The target is the ribonuclease P protein component from Actinomycetes.

Target sequence: MLPAAHRLTDSDAFRLTVRSGRRAGTRLLVVHLLVEESADQQPAQVGFTVSKAVGNAVVRNRVKRRLRHLTREHLSTLEELPGRVTMVVRALPASATATSAELGNDLQHSLGRLLGARVPA

Starting nanobody, numbered sequentially along the chain: EVQLLESGGGEVQPGGSLRLSCAASGFTISDYIMSWYRQAPGKQREWVSVILYGGDTIYAESVKGRFTISRDNAKNTLYLQMSSLRAEDTAVYYCVRPDGSGLSGGGEKASYWGQGTLVTVKP

Computed backbone of the complex, before any changes:
Amino acid sequence: MLPAAHRLTDSDAFRLTVRSGRRAGTRLLVVHLLVEESADQQPAQVGFTVSKAVGNAVVRNRVKRRLRHLTREHLSTLEELPGRVTMVVRALPASATATSAELGNDLQHSLGRLLGARVPA
Amino acid sequence: EVQLLESGGGEVQPGGSLRLSCAASGFTISDYIMSWYRQAPGKQREWVSVILYGGDTIYAESVKGRFTISRDNAKNTLYLQMSSLRAEDTAVYYCVRPDGSGLSGGGEKASYWGQGTLVTVKP
Repeated sequence: MLPAAHRLTDSDAFRLTVRSGRRAGTRLLVVHLLVEESADQQPAQVGFTVSKAVGNAVVRNRVKRRLRHLTREHLSTLEELPGRVTMVVRALPASATATSAELGNDLQHSLGRLLGARVPA
Repeated sequence: EVQLLESGGGEVQPGGSLRLSCAASGFTISDYIMSWYRQAPGKQREWVSVILYGGDTIYAESVKGRFTISRDNAKNTLYLQMSSLRAEDTAVYYCVRPDGSGLSGGGEKASYWGQGTLVTVKP
């Protein structure tokens, strides 16, 4: 469960993060990370998208819930970044049959690539 | 104890250049995400640039192409090379390290800050 203050709900910010953010991916998922100037001080915000090729709505919702849970463990890492921080996690088709451990490992790996290491579990 | 000491600020003409330095002590700068922020008089503090653990850099759009963040790990020093300076770059510049304690939302991120160095771009 991702706290409401950390949920990316602004569709323009979501699209900008995907279009302009730094990107790292695996077979299971892609992470987009954007750091922007902002006069506002706010918590890092995270959004999720699940490819339709992942499966039906039940499967896609399950994958999204698992990614939300796993991403909560990395919020403190995101808060080390300056400025306005937004992140989008995009599930790829192979995520439909992945375990939570596999998703967690790939999320951690992708975030580590974006930051150049240090992502404690 | 963690300390950050900025230097290199001063007055320059538009289009001029300055190099800011931040001498770090009490920690190894390559182990942390390090940032520059600035605050102009009467304005909110804003992020300028960040250098990530592996050395990749990210810039605020307003300074991209004009400023370069770097570090010298042997000297434990962070730098900001500023060029093509404009009046809107006038500000106190701060060297910043996160403290690693996390953020409880909504507020200023927990960090260690230098005392700042003033950059004035004259008309």

All structures and outcomes here come from computational prediction rather than measurement.

## Positions 53 and 54

Weaker or stronger: the binder with tyrosine 53 to phenylalanine and glycine 54 to glutamine? Far weaker, in the prediction, than the template, meaning the best design so far, here the starting nanobody.

In the binder's CDR2 loop, Tyr53 hydrogen-bonds to target Glu80 and rests against Leu115 and Ala117. The backbones of Tyr53 and Gly54 also bond to those of target Leu115 and Gly116. The mutant cannot be placed reliably; the missing hydroxyl, the bulk replacing a flexible glycine, or both could be responsible.

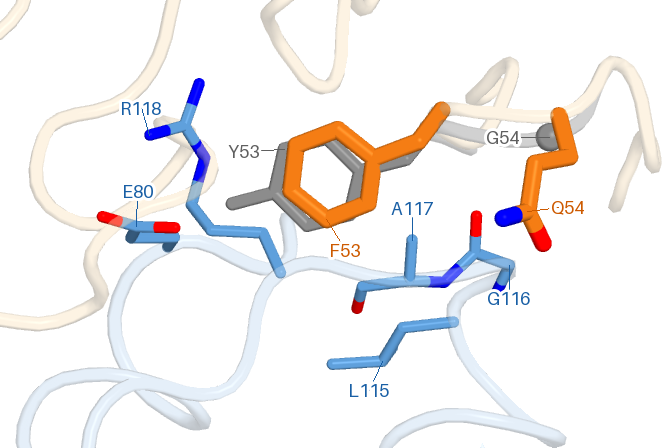
Tyrosine 53 to phenylalanine and glycine 54 to glutamine, overlaid on the template's pose, with old side chains gray, new ones orange and target residues, including Glu80 and Leu115, blue. These views use one predicted model apiece and draw its polar contacts as dashes; the text counts only contacts that most of the models share.

## Positions 54 and 106

True or false: glycine 54 to histidine with glycine 106 to tyrosine changes binding very little? False; predicted binding deteriorates sharply.

Binder His54 still hydrogen-bonds to target Gly116, but the backbone-to-backbone pairing is gone. Tyr106 in CDR3 lies along target Gln41, Gln42 and Pro43, where glycine only grazes the proline, while binder Ile33 loses target Leu81. The new contacts apparently cannot offset the losses, though neither substitution can be blamed alone.

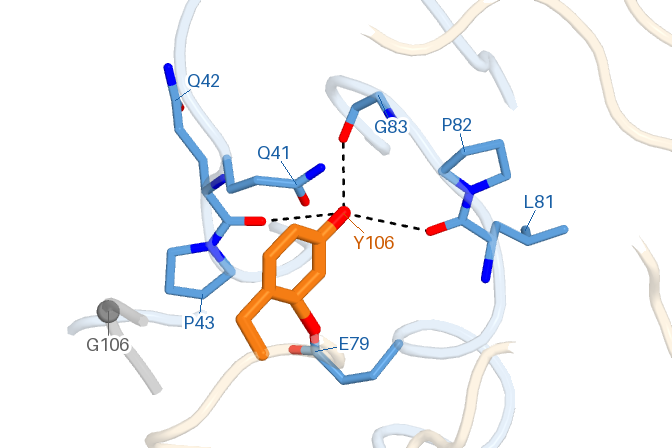
Glycine 106 to tyrosine near target Gln41, Gln42 and Pro43, with the template overlaid on the mutant's pose.

## Positions 53 and 103

Is tyrosine 53 to leucine with leucine 103 to serine a neutral change? No, it is predicted to be highly detrimental.

No dependable binding arrangement emerges. Binder Leu103 only brushes target Glu79, so the likelier cost is at position 53, where leucine offers neither an aromatic ring nor a hydroxyl for target Glu80.

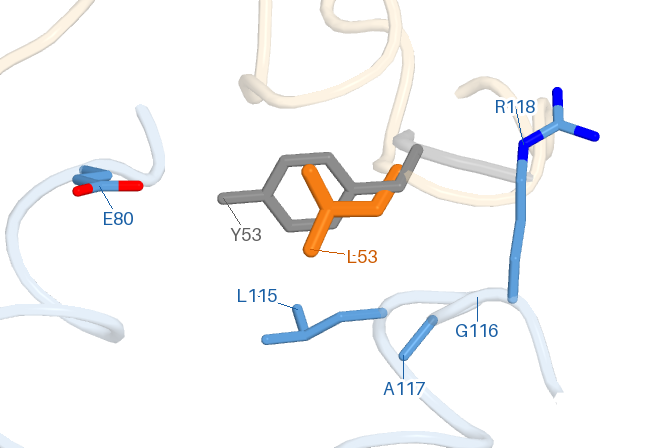
Tyrosine 53 to leucine beside target Glu80, Leu115 and Ala117.

## Positions 31 and 103

Does affinity improve with aspartate 31 to glutamate and leucine 103 to arginine? No, predicted affinity is steady, and the template stays.

Binder Glu31 in CDR1 turns a faint contact with target Arg118 into a hydrogen bond from its backbone. Binder Arg103 forms a salt bridge with target Glu79 and bonds to the backbones of Gln42, Leu81 and Gly83. These polar contacts may only repay the cost of shedding water and immobilizing a long side chain.

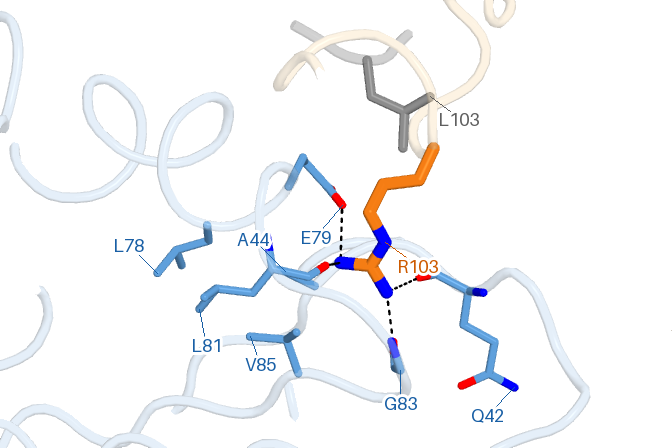
Leucine 103 to arginine among target Gln42, Glu79, Leu81 and Gly83, with the template overlaid on the mutant's pose.

## Positions 52 and 106

Does leucine 52 to isoleucine with glycine 106 to tyrosine strengthen binding? No, modelled binding gets much weaker.

Binder Leu52 sits against target Leu115, and isoleucine, branching closer to the backbone, may fit less well. But the mutant's placement is uncertain, and Tyr106 has now appeared in two poor mutants, so either substitution could be at fault.

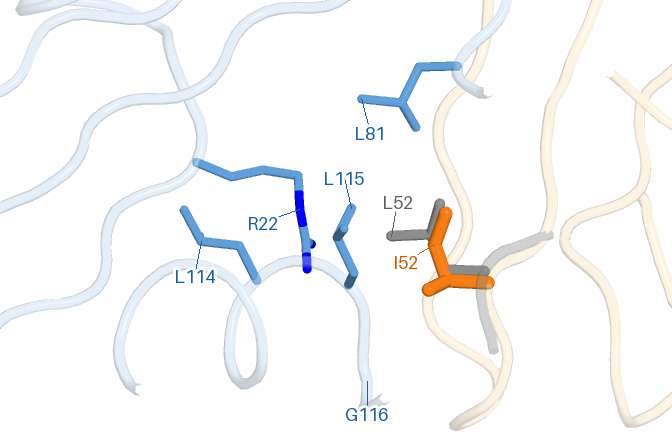
Leucine 52 to isoleucine, overlaid on the template's pose near target Leu81 and Leu115.

## Positions 33 and 103

Weaker or stronger: the binder with isoleucine 33 to asparagine and leucine 103 to histidine? Much weaker, by prediction.

Binder Ile33 makes a hydrophobic contact with target Leu81, which polar asparagine would probably serve poorly. Histidine replaces a residue at the fringe of target Glu79. With two changes and no trustworthy model of the complex, their effects cannot be separated.

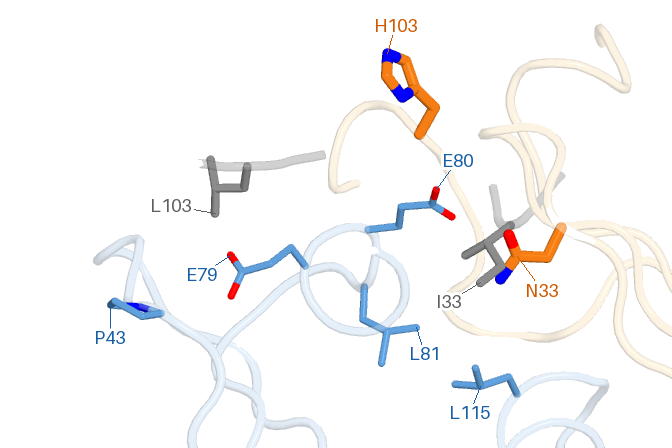
Isoleucine 33 to asparagine and leucine 103 to histidine near target Glu79 and Leu81.

## Position 56

True or false: aspartate 56 to tyrosine makes little difference to binding? True, as computed, so the template is unchanged.

Binder Asp56 forms a salt bridge with target Arg22, and tyrosine leans against that arginine instead. Elsewhere, binder Leu103 gains target Leu75 and Ser76, while binder Ile33 and Tyr37 lose their packing against target Leu81 and Pro82. The salt bridge seems replaceable, perhaps because an aromatic ring also partners arginine well.

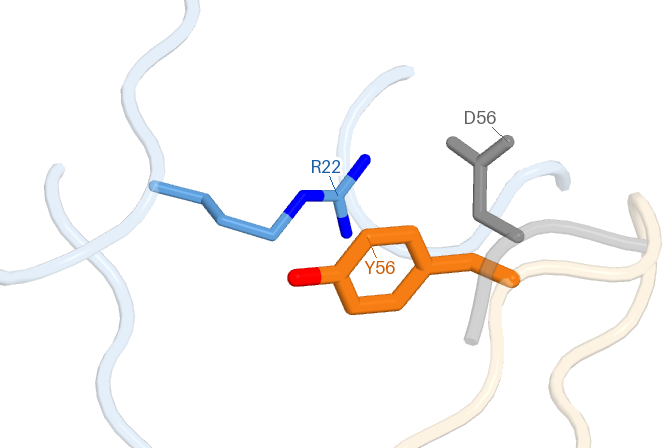
Aspartate 56 to tyrosine beside target Arg22.

## Position 58

Is isoleucine 58 to valine neutral as far as binding goes? No, the predicted harm is large.

Binder Ile58 rests on Arg22 in a target strand. Valine is just one carbon smaller, yet the mutant has no reliable position on the target. That carbon's reach may be needed for a snug fit against the arginine.

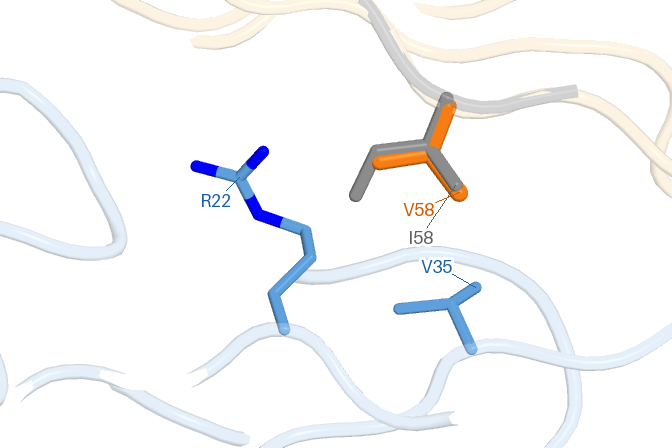
Isoleucine 58 to valine, overlaid on the template's pose beside target Arg22 and Val35.

## Positions 98 and 100

Do proline 98 to leucine and glycine 100 to alanine improve affinity? No, computed affinity drops steeply.

Binder Pro98 presses against target Glu80, which binder Gly100 only skims. Proline and glycine both have unusual backbone preferences, so replacing them could reshape CDR3, although the modelled complex is too uncertain to show this.

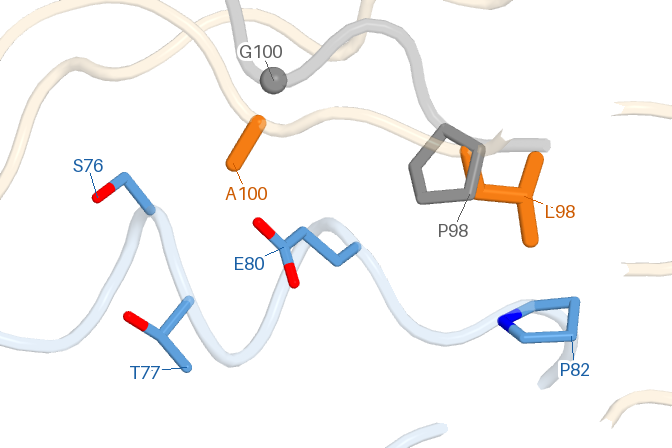
Proline 98 to leucine and glycine 100 to alanine near target Glu80 and Pro82.

## Positions 31 and 53

Does aspartate 31 to tyrosine with tyrosine 53 to isoleucine strengthen binding? No, binding is expected to be far weaker.

The mutant finds no convincing fit. Binder Asp31 hardly reaches target Arg118, so suspicion falls mainly on losing Tyr53, whose hydrogen bond to target Glu80 an isoleucine side chain cannot make.

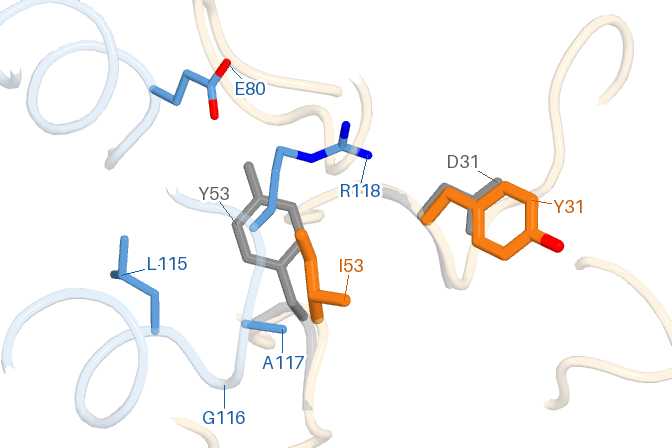
Aspartate 31 to tyrosine and tyrosine 53 to isoleucine, overlaid on the template's pose near target Glu80, Leu115 and Arg118.

## Position 53

Weaker or stronger: the binder with tyrosine 53 to glutamate? Far weaker, according to the prediction.

This single substitution shows that position 53 matters in its own right. The mutant's geometry is unresolved, but glutamate would plausibly bring a repelling charge toward target Glu80 while giving up the ring's packing around Leu115 and Ala117.

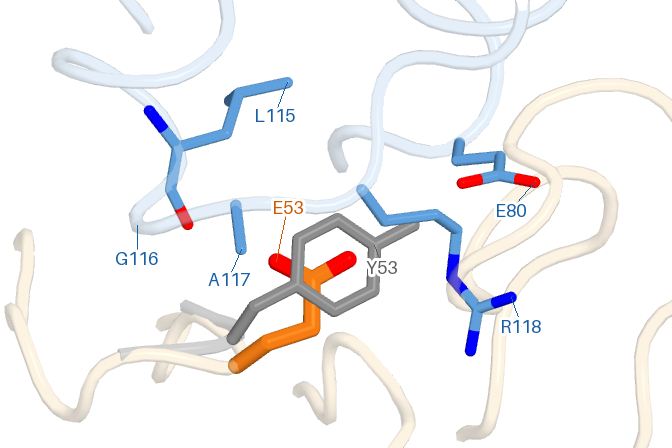
Tyrosine 53 to glutamate, overlaid on the template's pose beside target Glu80, Leu115 and Ala117.

## Position 100

True or false: compared with the template, glycine 100 to arginine changes binding very little? False; predicted binding improves, and this mutant becomes the template.

Where glycine scarcely meets target Glu80, Arg100 forms a salt bridge with it. It also lies against target Arg118 despite their like charges, and binder Lys109 gains contact with target Glu79. Pairing with this acidic stretch of helix seems to outweigh the repulsion.

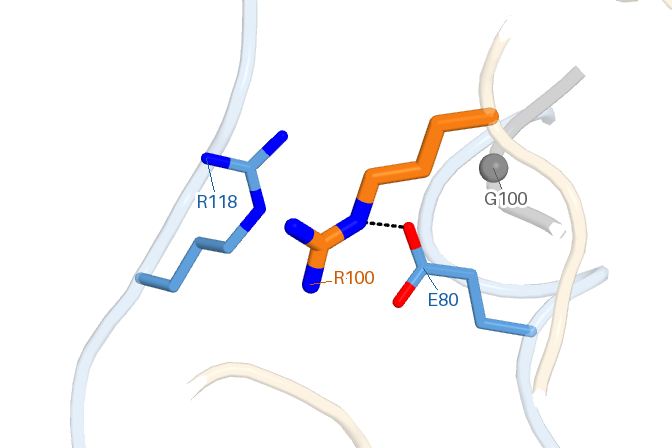
Glycine 100 to arginine with target Glu80 and Arg118.

## Positions 33 and 52

Is isoleucine 33 to lysine with leucine 52 to valine a neutral change? No, it is strongly detrimental to modelled binding.

Binder Ile33 and Leu52 cover target Leu81 and Leu115, respectively. Lysine would put a charge against one greasy surface, and valine may fall short of the other. Both explanations are inferences, since the mutant cannot be positioned with confidence.

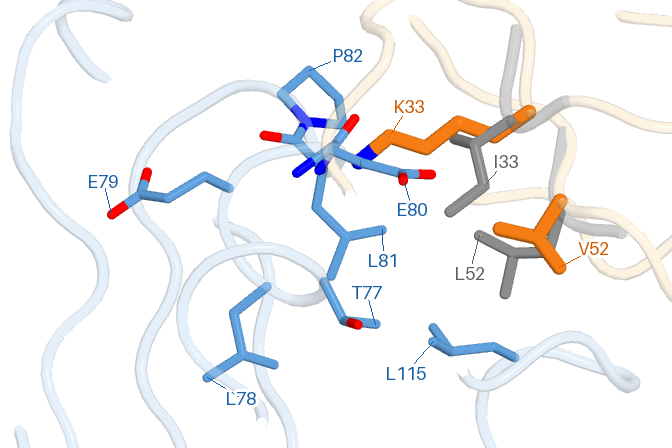
Isoleucine 33 to lysine and leucine 52 to valine, overlaid on the template's pose near target Leu81 and Leu115.

## Positions 102 and 111

Does affinity improve with glycine 102 to lysine and serine 111 to phenylalanine? Yes, predicted affinity improves, and both join Arg100 in the template.

Neither original residue contacts the target consistently, nor does Lys102, and Phe111 only grazes target Glu79 through Pro82. Elsewhere, binder Asp56 and Leu103 gain packing against target Arg22 and Glu80, respectively. The benefit may be indirect, through the shape of CDR3, and cannot be assigned to either substitution.

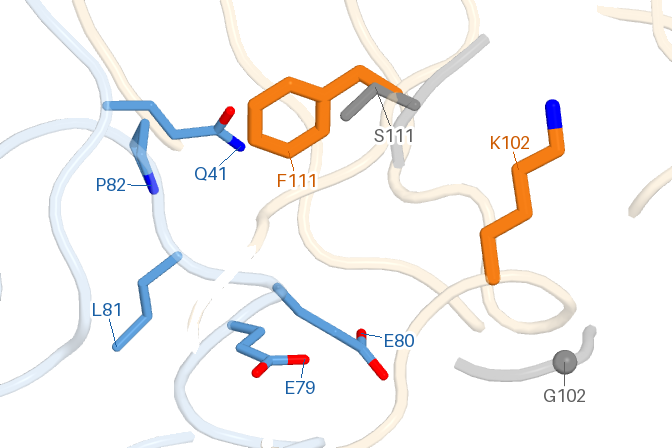
Glycine 102 to lysine and serine 111 to phenylalanine with target Gln41 and Glu79 through Pro82.

## Positions 31 and 103 again

Does aspartate 31 to glutamate with leucine 103 to alanine strengthen binding? Yes, it strengthens computed binding, and both substitutions enter the template.

Binder position 31 has no stable contact before or after, and Ala103 gives up leucine's contacts with target Glu79 and Glu80. Binder Asp56 also loses its packing against target Arg22, and binder Lys109 a hydrogen bond to target Gly83. The contacts do not explain this gain.

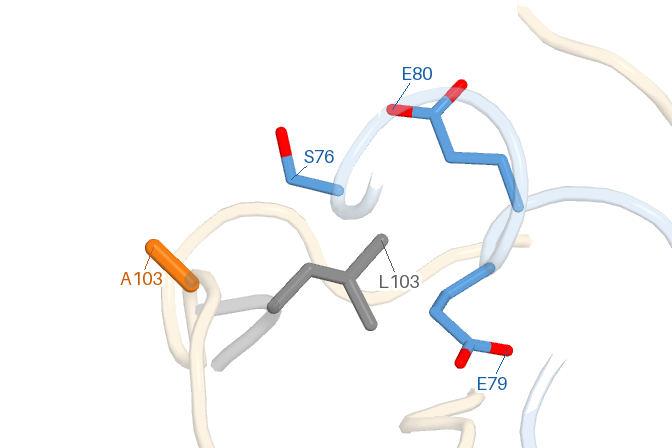
Leucine 103 to alanine near target Ser76, Glu79 and Glu80.

## Positions 52 and 53

Weaker or stronger: the binder with leucine 52 to isoleucine and tyrosine 53 to aspartate? Much weaker in the prediction, so the template stands.

Binder Ile52 keeps target Leu115 and adds Leu81. Binder Asp53, however, shifts to target Gly116 and the backbone of Ala117, losing tyrosine's hydrogen bonds to Glu80 and Leu115. Binder Gly54 and Ser62 also lose their bonds to target Gly116 and Glu37. Aspartate is the likelier cause, given the result with glutamate alone.

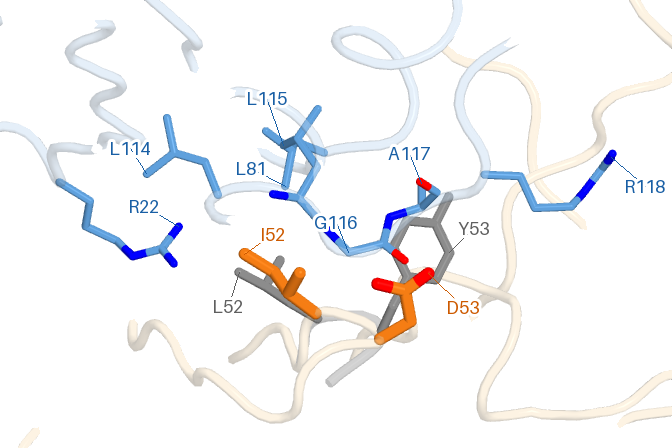
Leucine 52 to isoleucine and tyrosine 53 to aspartate near target Leu81 and Leu115 through Arg118.

## What this target wants

The best design carries aspartate 31 to glutamate, glycine 100 to arginine, glycine 102 to lysine, leucine 103 to alanine and serine 111 to phenylalanine. Its interface is confidently modelled, and its predicted binding is far better than the starting nanobody's.

Its sequence: EVQLLESGGGEVQPGGSLRLSCAASGFTISEYIMSWYRQAPGKQREWVSVILYGGDTIYAESVKGRFTISRDNAKNTLYLQMSSLRAEDTAVYYCVRPDRSKASGGGEKAFYWGQGTLVTVKP

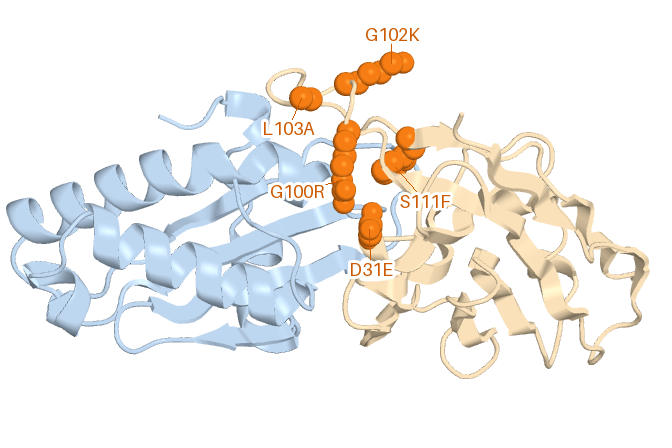
The whole final complex, with the target pale blue, the binder pale orange and side chains that differ from the start as orange spheres.

The predictions favor tyrosine at binder position 53, linking target Glu80 to the segment from Leu115 to Arg118; every mutant replacing it fares far worse. They also favor isoleucine over valine at 58, against target Arg22, and arginine at 100, paired with target Glu80. Binder position 56 accepts aspartate or tyrosine.

Paired substitutions suggest, less firmly, keeping the binder's hydrophobic Ile33 and Leu52 against target Leu81 and Leu115, along with its Pro98, Gly54 and Gly106. Binder Lys102 with Phe111, and Glu31 with Ala103, are favored as pairs despite little direct contact. The binder's framework residues Tyr37 and Trp47 hold target Pro82 and Gly83, and its Lys109 forms a salt bridge with target Glu79, though no mutant tests them.

The predictions argue against an acidic residue at binder position 53, probably against polar ones at 33, and against judging a substitution by how many contacts it adds.